Shaping a nanobody against a YCII-related domain-containing protein from Periconia

The target, the Periconia protein or possibly one domain of it, reads: MAQRYEYLFIAYDYPGVMEAKLNLVEAHEDTIKQDKANGSSVEWLAGGPFFKEHGTMPPEIIGSWGILYAPTKQDAVERLKNDPFTTEKIWDWDKLTIVDSVSGMRLPLPNPGMDNMGRNLQ

The starting nanobody reads: QVQLQESGGGLVQAGGSLRLSCAASGSISKIKVGGWYRQAPGKQREFVAISLMGISLYAGSVKGRFTISRDNAKNTVYLQMNSLEPEDTAVYYCNVYADSKVYWGQGTQVTVSA

Backbone model:
Amino acid sequence: MAQRYEYLFIAYDYPGVMEAKLNLVEAHEDTIKQDKANGSSVEWLAGGPFFKEHGTMPPEIIGSWGILYAPTKQDAVERLKNDPFTTEKIWDWDKLTIVDSVSGMRLPLPNPGMDNMGRNLQ
Amino acid sequence: QVQLQESGGGLVQAGGSLRLSCAASGSISKIKVGGWYRQAPGKQREFVAISLMGISLYAGSVKGRFTISRDNAKNTVYLQMNSLEPEDTAVYYCNVYADSKVYWGQGTQVTVSA
């Protein structure tokens, strides 16, 4: 079995794309489900949107973050290049950062009976 | 035109539970974001919970006690409130983001007695 590593990424959105991003959420989530169903070497471990500030309505979504589990950084980068948020010009690749990382702590949310394992990403 | 109708508020003793519902009426597309805010007497309206992109986000004061959920087939947003405390007393407002617009409900009173 190939050794895999964690890769943490931050992808900022282009200005003015929030409606388009929200319309693409199902397509984005479907590709992540297909990765798992197809036994992809790249696996999503965590992810979601990030905001300018919590608690606004509408939310001020300014990007996405995530942790990919992949054999190489290039594999993780290629997966991100093929994501609907990339191909539909949501993520600004000039501002995308991806780094080699290790999760030092991963605790469940403190909600009783809740578990984020297996939830839709982003 | 779109209107939001909250229901499920009322008087409850501390430690009790309530479930708020917020049904959107009128011609609206799929709800993209659903949320709950509250306003206690003499205070500013504050964030309680938001459901977006398949995830839920909560204010720290309600995390672990409240659960937001959505039923897009019914265009309805819910707030399950457990372990209620007197400081949860407020008018609770739902809102939704749909069709590039934010809609707000009229509010429902929640009163938690000691």

Numbering runs sequentially along each chain rather than by an antibody scheme. The target site combines a helical face (M18 to E29), strand residues P49 and F51, and a loop around M57. The binder's K30 forms a salt bridge with target E26, its CDR2 covers the strand, and its framework Y37 hydrogen-bonds to the loop's backbone.

All structures and changes in binding here are computed, and none is measured. Each design makes its swaps in the template, the best design so far.

What happens with G35V in CDR1 and L52N, S56G and Y58M in CDR2?

Prediction: This is a far poorer predicted binder, with no reliable placement on the target. Binder L52 had rested against target F51 and P59, a nonpolar patch that may suit asparagine badly, though any of the swaps could contribute.

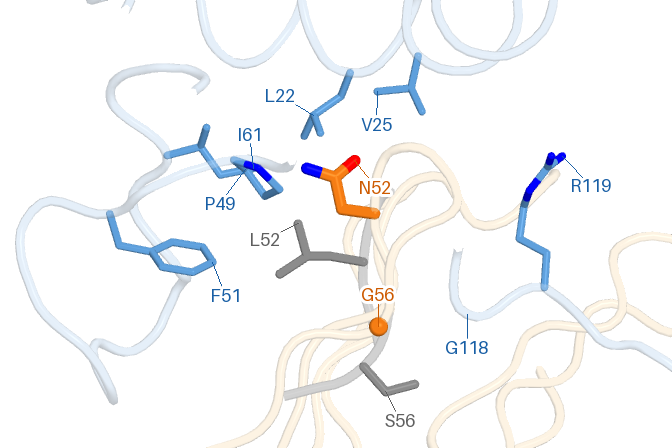
L52N and S56G near target P49, F51 and I61, with old side chains gray, new ones orange and target residues blue. Here and below, any dashes link polar atoms that lie close in one sampled model; only those that persist from model to model count as bonds in the text.

How do V96L and Y97H in CDR3 fare?

Prediction: They make a poorer predicted binder. Y97 spans target M18, L22, M57 and P58 and hydrogen-bonds to E19, whereas the smaller histidine keeps only P58. Binder L96 makes no lasting contact, so the lost bridge between helix and loop is the likelier cause.

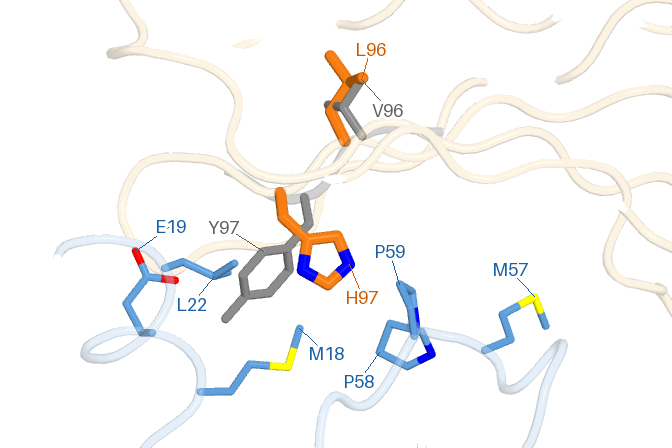
Y97H and V96L beside target M18, E19, L22, M57 and P58.

What about L52F with Y97D?

Prediction: The result is a much poorer predicted binder that cannot be placed with confidence. Aspartate would put a short, charged group where the tyrosine ring met nonpolar surface, and phenylalanine adds bulk beside target F51.

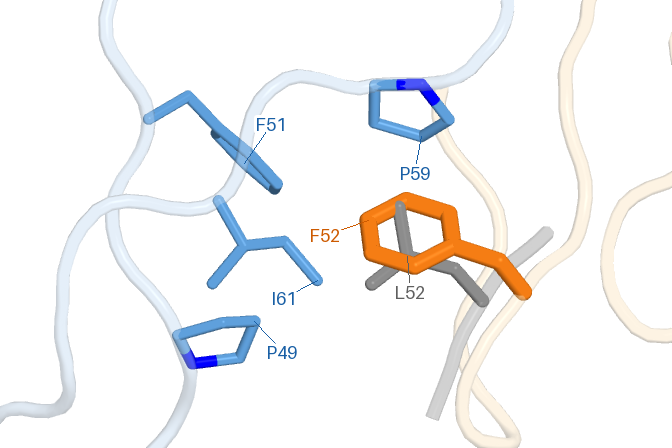
L52F among target P49, F51, P59 and I61.

And arginines, through Y58R and Y97R?

Prediction: This too is a far poorer predicted binder, its pose uncertain. Binder Y58 had no stable contact to lose, so suspicion falls on trading the ring at 97 for a flexible, charged chain.

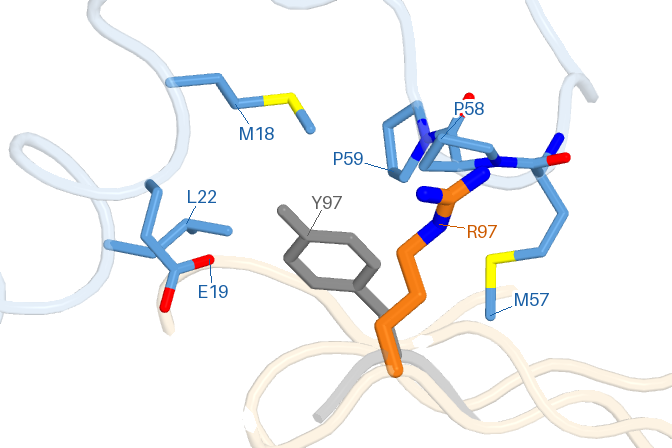
Y97R, laid onto the earlier design's pose, near target M18, E19, L22 and P58.

What follows from V96D and Y97W?

Prediction: A much poorer predicted binder follows, without a dependable pose. Tryptophan may be too large for the tyrosine's place, or aspartate may unsettle the base of CDR3.

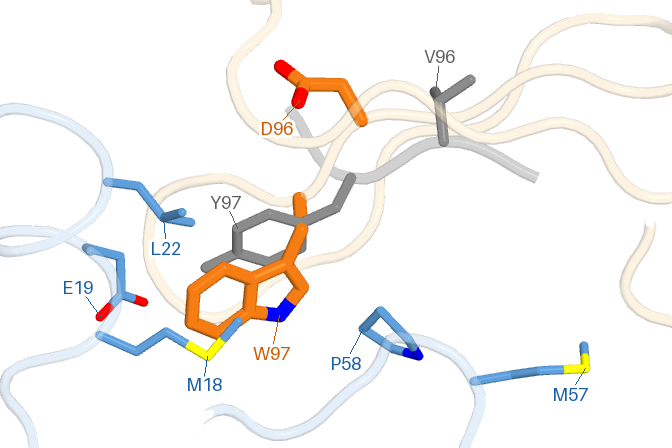
Y97W and V96D beside target M18, L22, M57 and P58.

Where does I50M in CDR2 lead when paired with Y97T?

Prediction: It leads to a far poorer predicted binder, and no trustworthy complex emerges. Threonine is probably too short to span helix and loop, although replacing I50, which lay against target G55, may also matter.

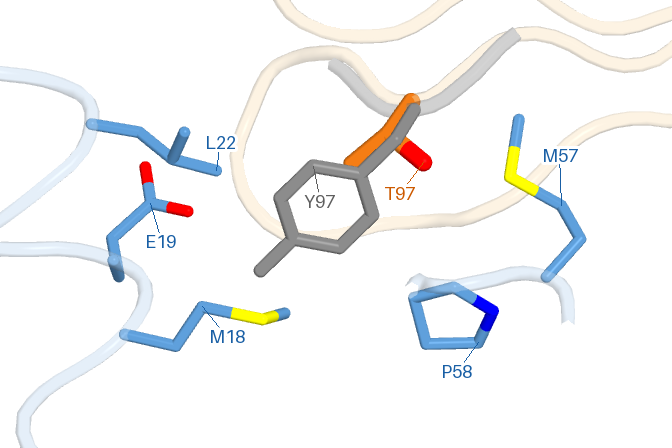
Y97T, laid onto the earlier design's pose, near target M18, L22, M57 and P58.

What do L57E in CDR2 and D99K in CDR3 do?

Prediction: They give a better predicted binder, which becomes the template. Leucine lay against target F51, while glutamate instead meets target H54 and hydrogen-bonds to it, a natural pairing for a carboxylate. Binder K99 only grazes target E19, but a positive charge may suit that acidic neighbor. Neither swap can claim the gain alone.

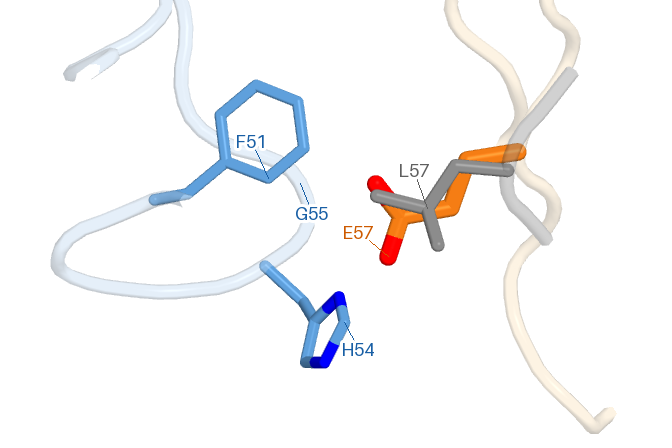
L57E with target F51, H54 and G55.

How does the template take K32L in CDR1, L52I and G54S in CDR2, and A98Q in CDR3?

Prediction: It becomes a better predicted binder, and all four swaps carry forward. Binder S54 gains a hydrogen bond to target E29, plausibly through the hydroxyl that glycine lacks. Binder L32 gives up a hydrogen bond to target N23 but packs against it and L22. Isoleucine at 52 keeps target F51 and exchanges I61 for P59, while glutamine at 98 just brushes target E19. The credit may be shared.

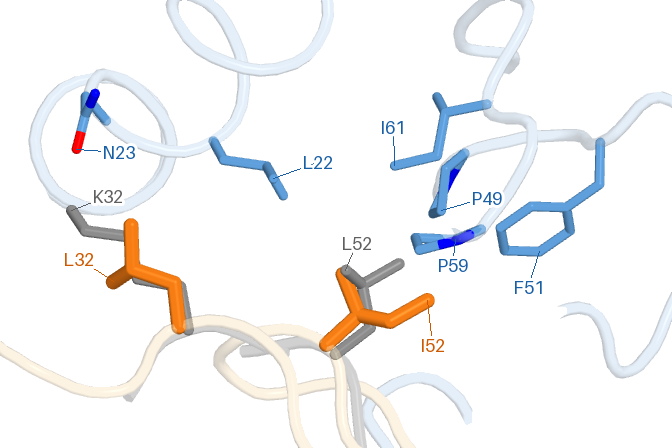
L52I and K32L near target L22, N23, F51 and P59.

What if CDR2 takes M53A, S54R, E57M and Y58N together?

Prediction: The design is a comparable predicted binder, so the template stays. Alanine still reaches target V25. Arginine forms a salt bridge with target E29 but sits near the like-charged K33, and methionine touches target H54 without the hydrogen bond. Gains and losses may cancel.

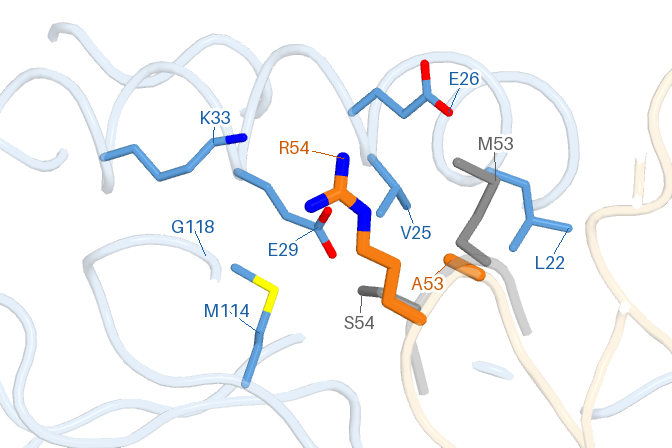
S54R and M53A near target V25, E29 and K33.

What comes of S29T in CDR1 and N95S in CDR3?

Prediction: A better predicted binder results and takes over as the template. Binder position 29 has no steady contact before or after. Serine at 95 still meets target M57, and the binder's framework W104 now joins it. The smaller side chain may make room for that packing, though it is not tested alone.

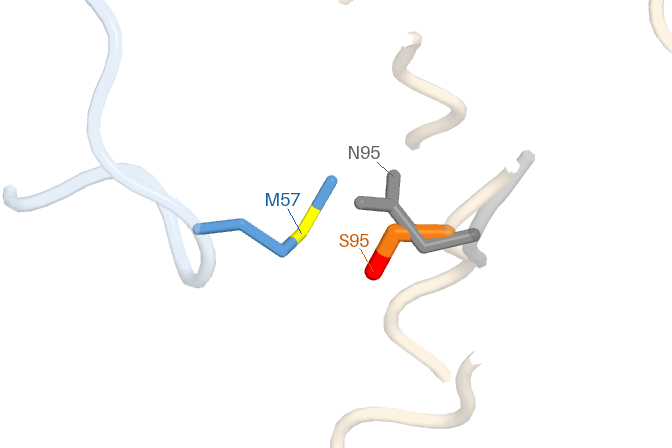
N95S beside target M57.

How about G35L in CDR1 with I55P in CDR2?

Prediction: This is a far poorer predicted binder, lacking any credible pose. I55 had covered target P49, N116 and M117, and proline would both shorten that reach and constrain the backbone. Leucine at 35 may also crowd target M57, as valine might have earlier.

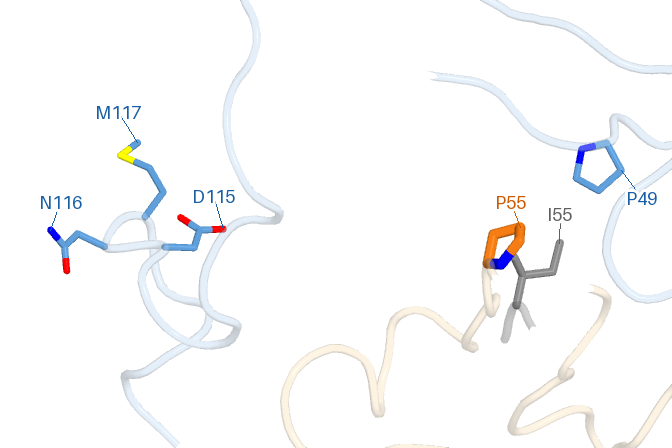
I55P near target P49, N116 and M117.

What is the effect of S54G with E57M?

Prediction: The pair yields a poorer predicted binder. The hydrogen bonds to target E29 and H54 both disappear, and methionine settles against target F51. E57M was tolerated in the design where arginine held target E29, which suggests that position 54 matters here.

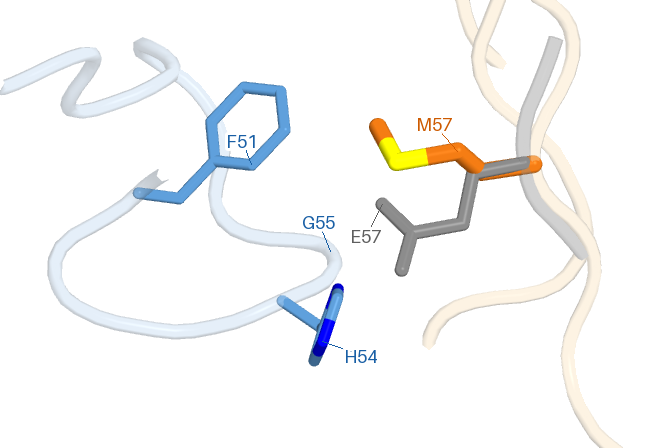
E57M with target F51, H54 and G55.

And K99S with S100G, in CDR3?

Prediction: It is about as good a predicted binder as the template, which is kept. Position 99 hydrogen-bonds to target E19 through its backbone, which serine can also do. Glycine at 100 loses a similar bond at little apparent cost.

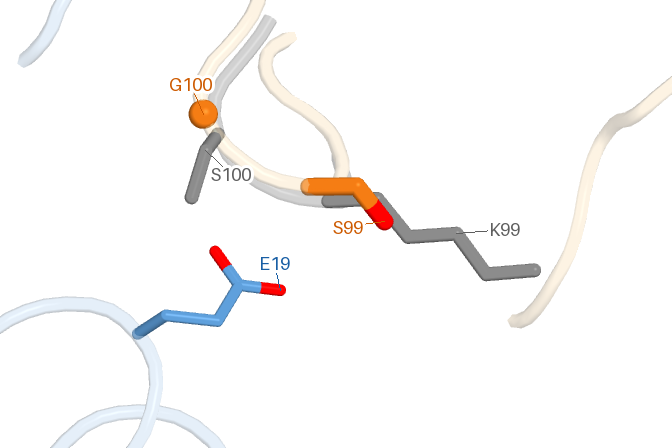
K99S and S100G beside target E19.

What do Y58W in CDR2 and S100F in CDR3 bring?

Prediction: They bring a poorer predicted binder. Tryptophan leans on target N111, where tyrosine only skimmed M114. Phenylalanine replaces a backbone hydrogen bond to target E19 with packing. Since glycine also lost that bond, a greasy ring against a charge is a likelier problem, but the contacts do not settle it.

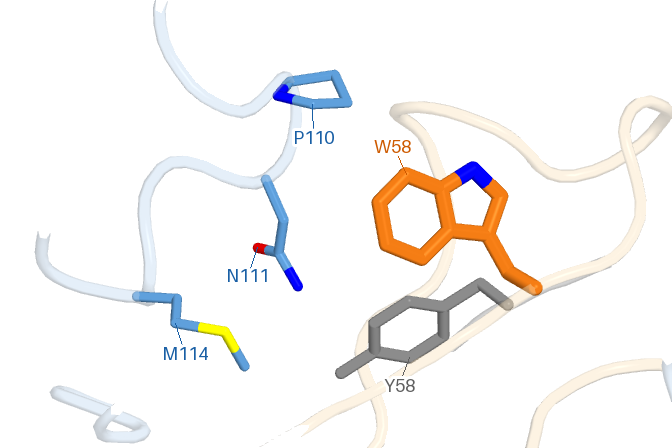
Y58W near target P110, N111 and M114.

How do K30G, I50Q, I52Y and Y97F, spread across the CDRs, play out?

Prediction: Together they make a poorer predicted binder. Glycine forfeits the salt bridge to target E26. Glutamine leaves target M57 for a hydrogen bond to the T56 backbone, and binder Y37 loses its bond to target M57. Phenylalanine lets go of target L22, which the tyrosine at 52 picks up along with I61. That broader packing apparently cannot offset the losses.

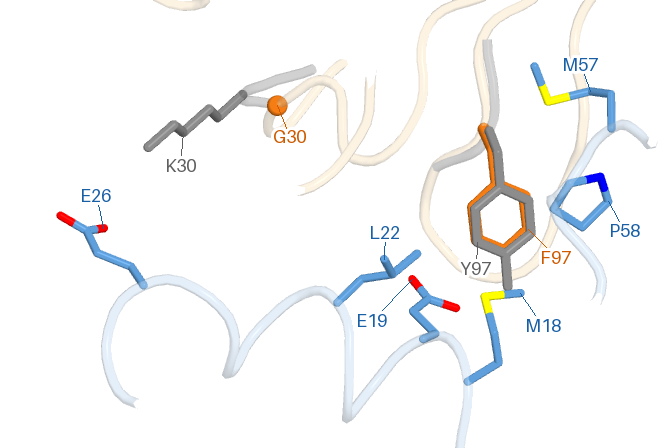
Y97F and K30G near target M18, E19, L22, E26 and P58.

What happens with S54H and S56W in CDR2?

Prediction: This is neither a better nor a poorer predicted binder, and the template stands. Histidine keeps a hydrogen bond to target E29, and the tryptophan residue adds bonds to target M114 and N116. Meanwhile binder V33 leaves target L22 and binder Y37 loses its bond to target M57, perhaps balancing the gains.

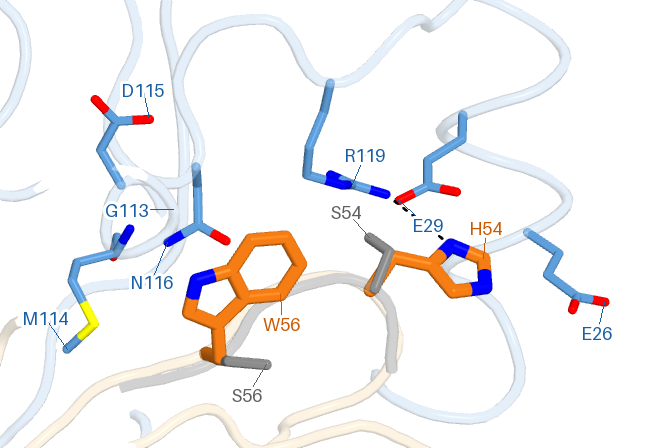
S54H and S56W near target E29, M114, N116 and R119.

The best design overall carries S29T, K32L, L52I, G54S, L57E, N95S, A98Q and D99K. It is a far better predicted binder than the start, with moderate confidence in its modelled interface.

Its sequence reads: QVQLQESGGGLVQAGGSLRLSCAASGSITKILVGGWYRQAPGKQREFVAISIMSISEYAGSVKGRFTISRDNAKNTVYLQMNSLEPEDTAVYYCSVYQKSKVYWGQGTQVTVSA

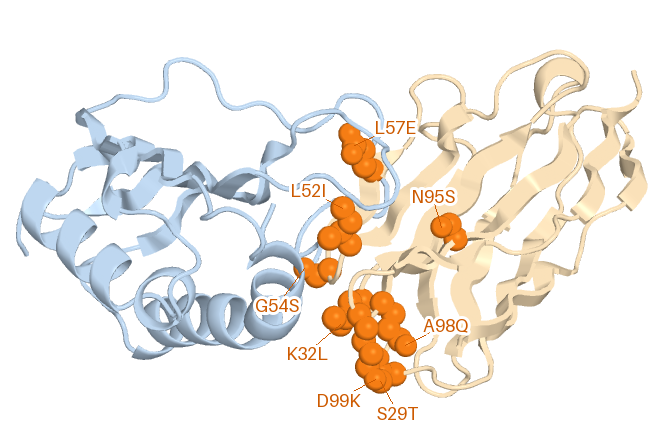
The whole final complex, with the target pale blue, the binder pale orange and side chains that differ from the start as orange spheres.

What, then, does this target want? The predictions favor close packing around target M57, supplied by binder V33, Y37, I50, V102 and W104 with a small serine at 95. They favor tyrosine at 97, linking target M18 and L22 to P58, and aliphatic side chains at 52 and 55 over target F51 and P49. Around that core they favor polar partners: binder K30 for target E26, a hydrogen-bond donor at 54 for target E29, and glutamate at 57 for target H54.

They discourage replacing binder Y97, enlarging G35, placing proline at 55 and putting bulkier rings at 58 and 100, although each of these is seen only alongside other swaps. Extra contacts at the rim do not reliably improve predicted binding, so the safer course is to preserve the hold on the target's M57 loop.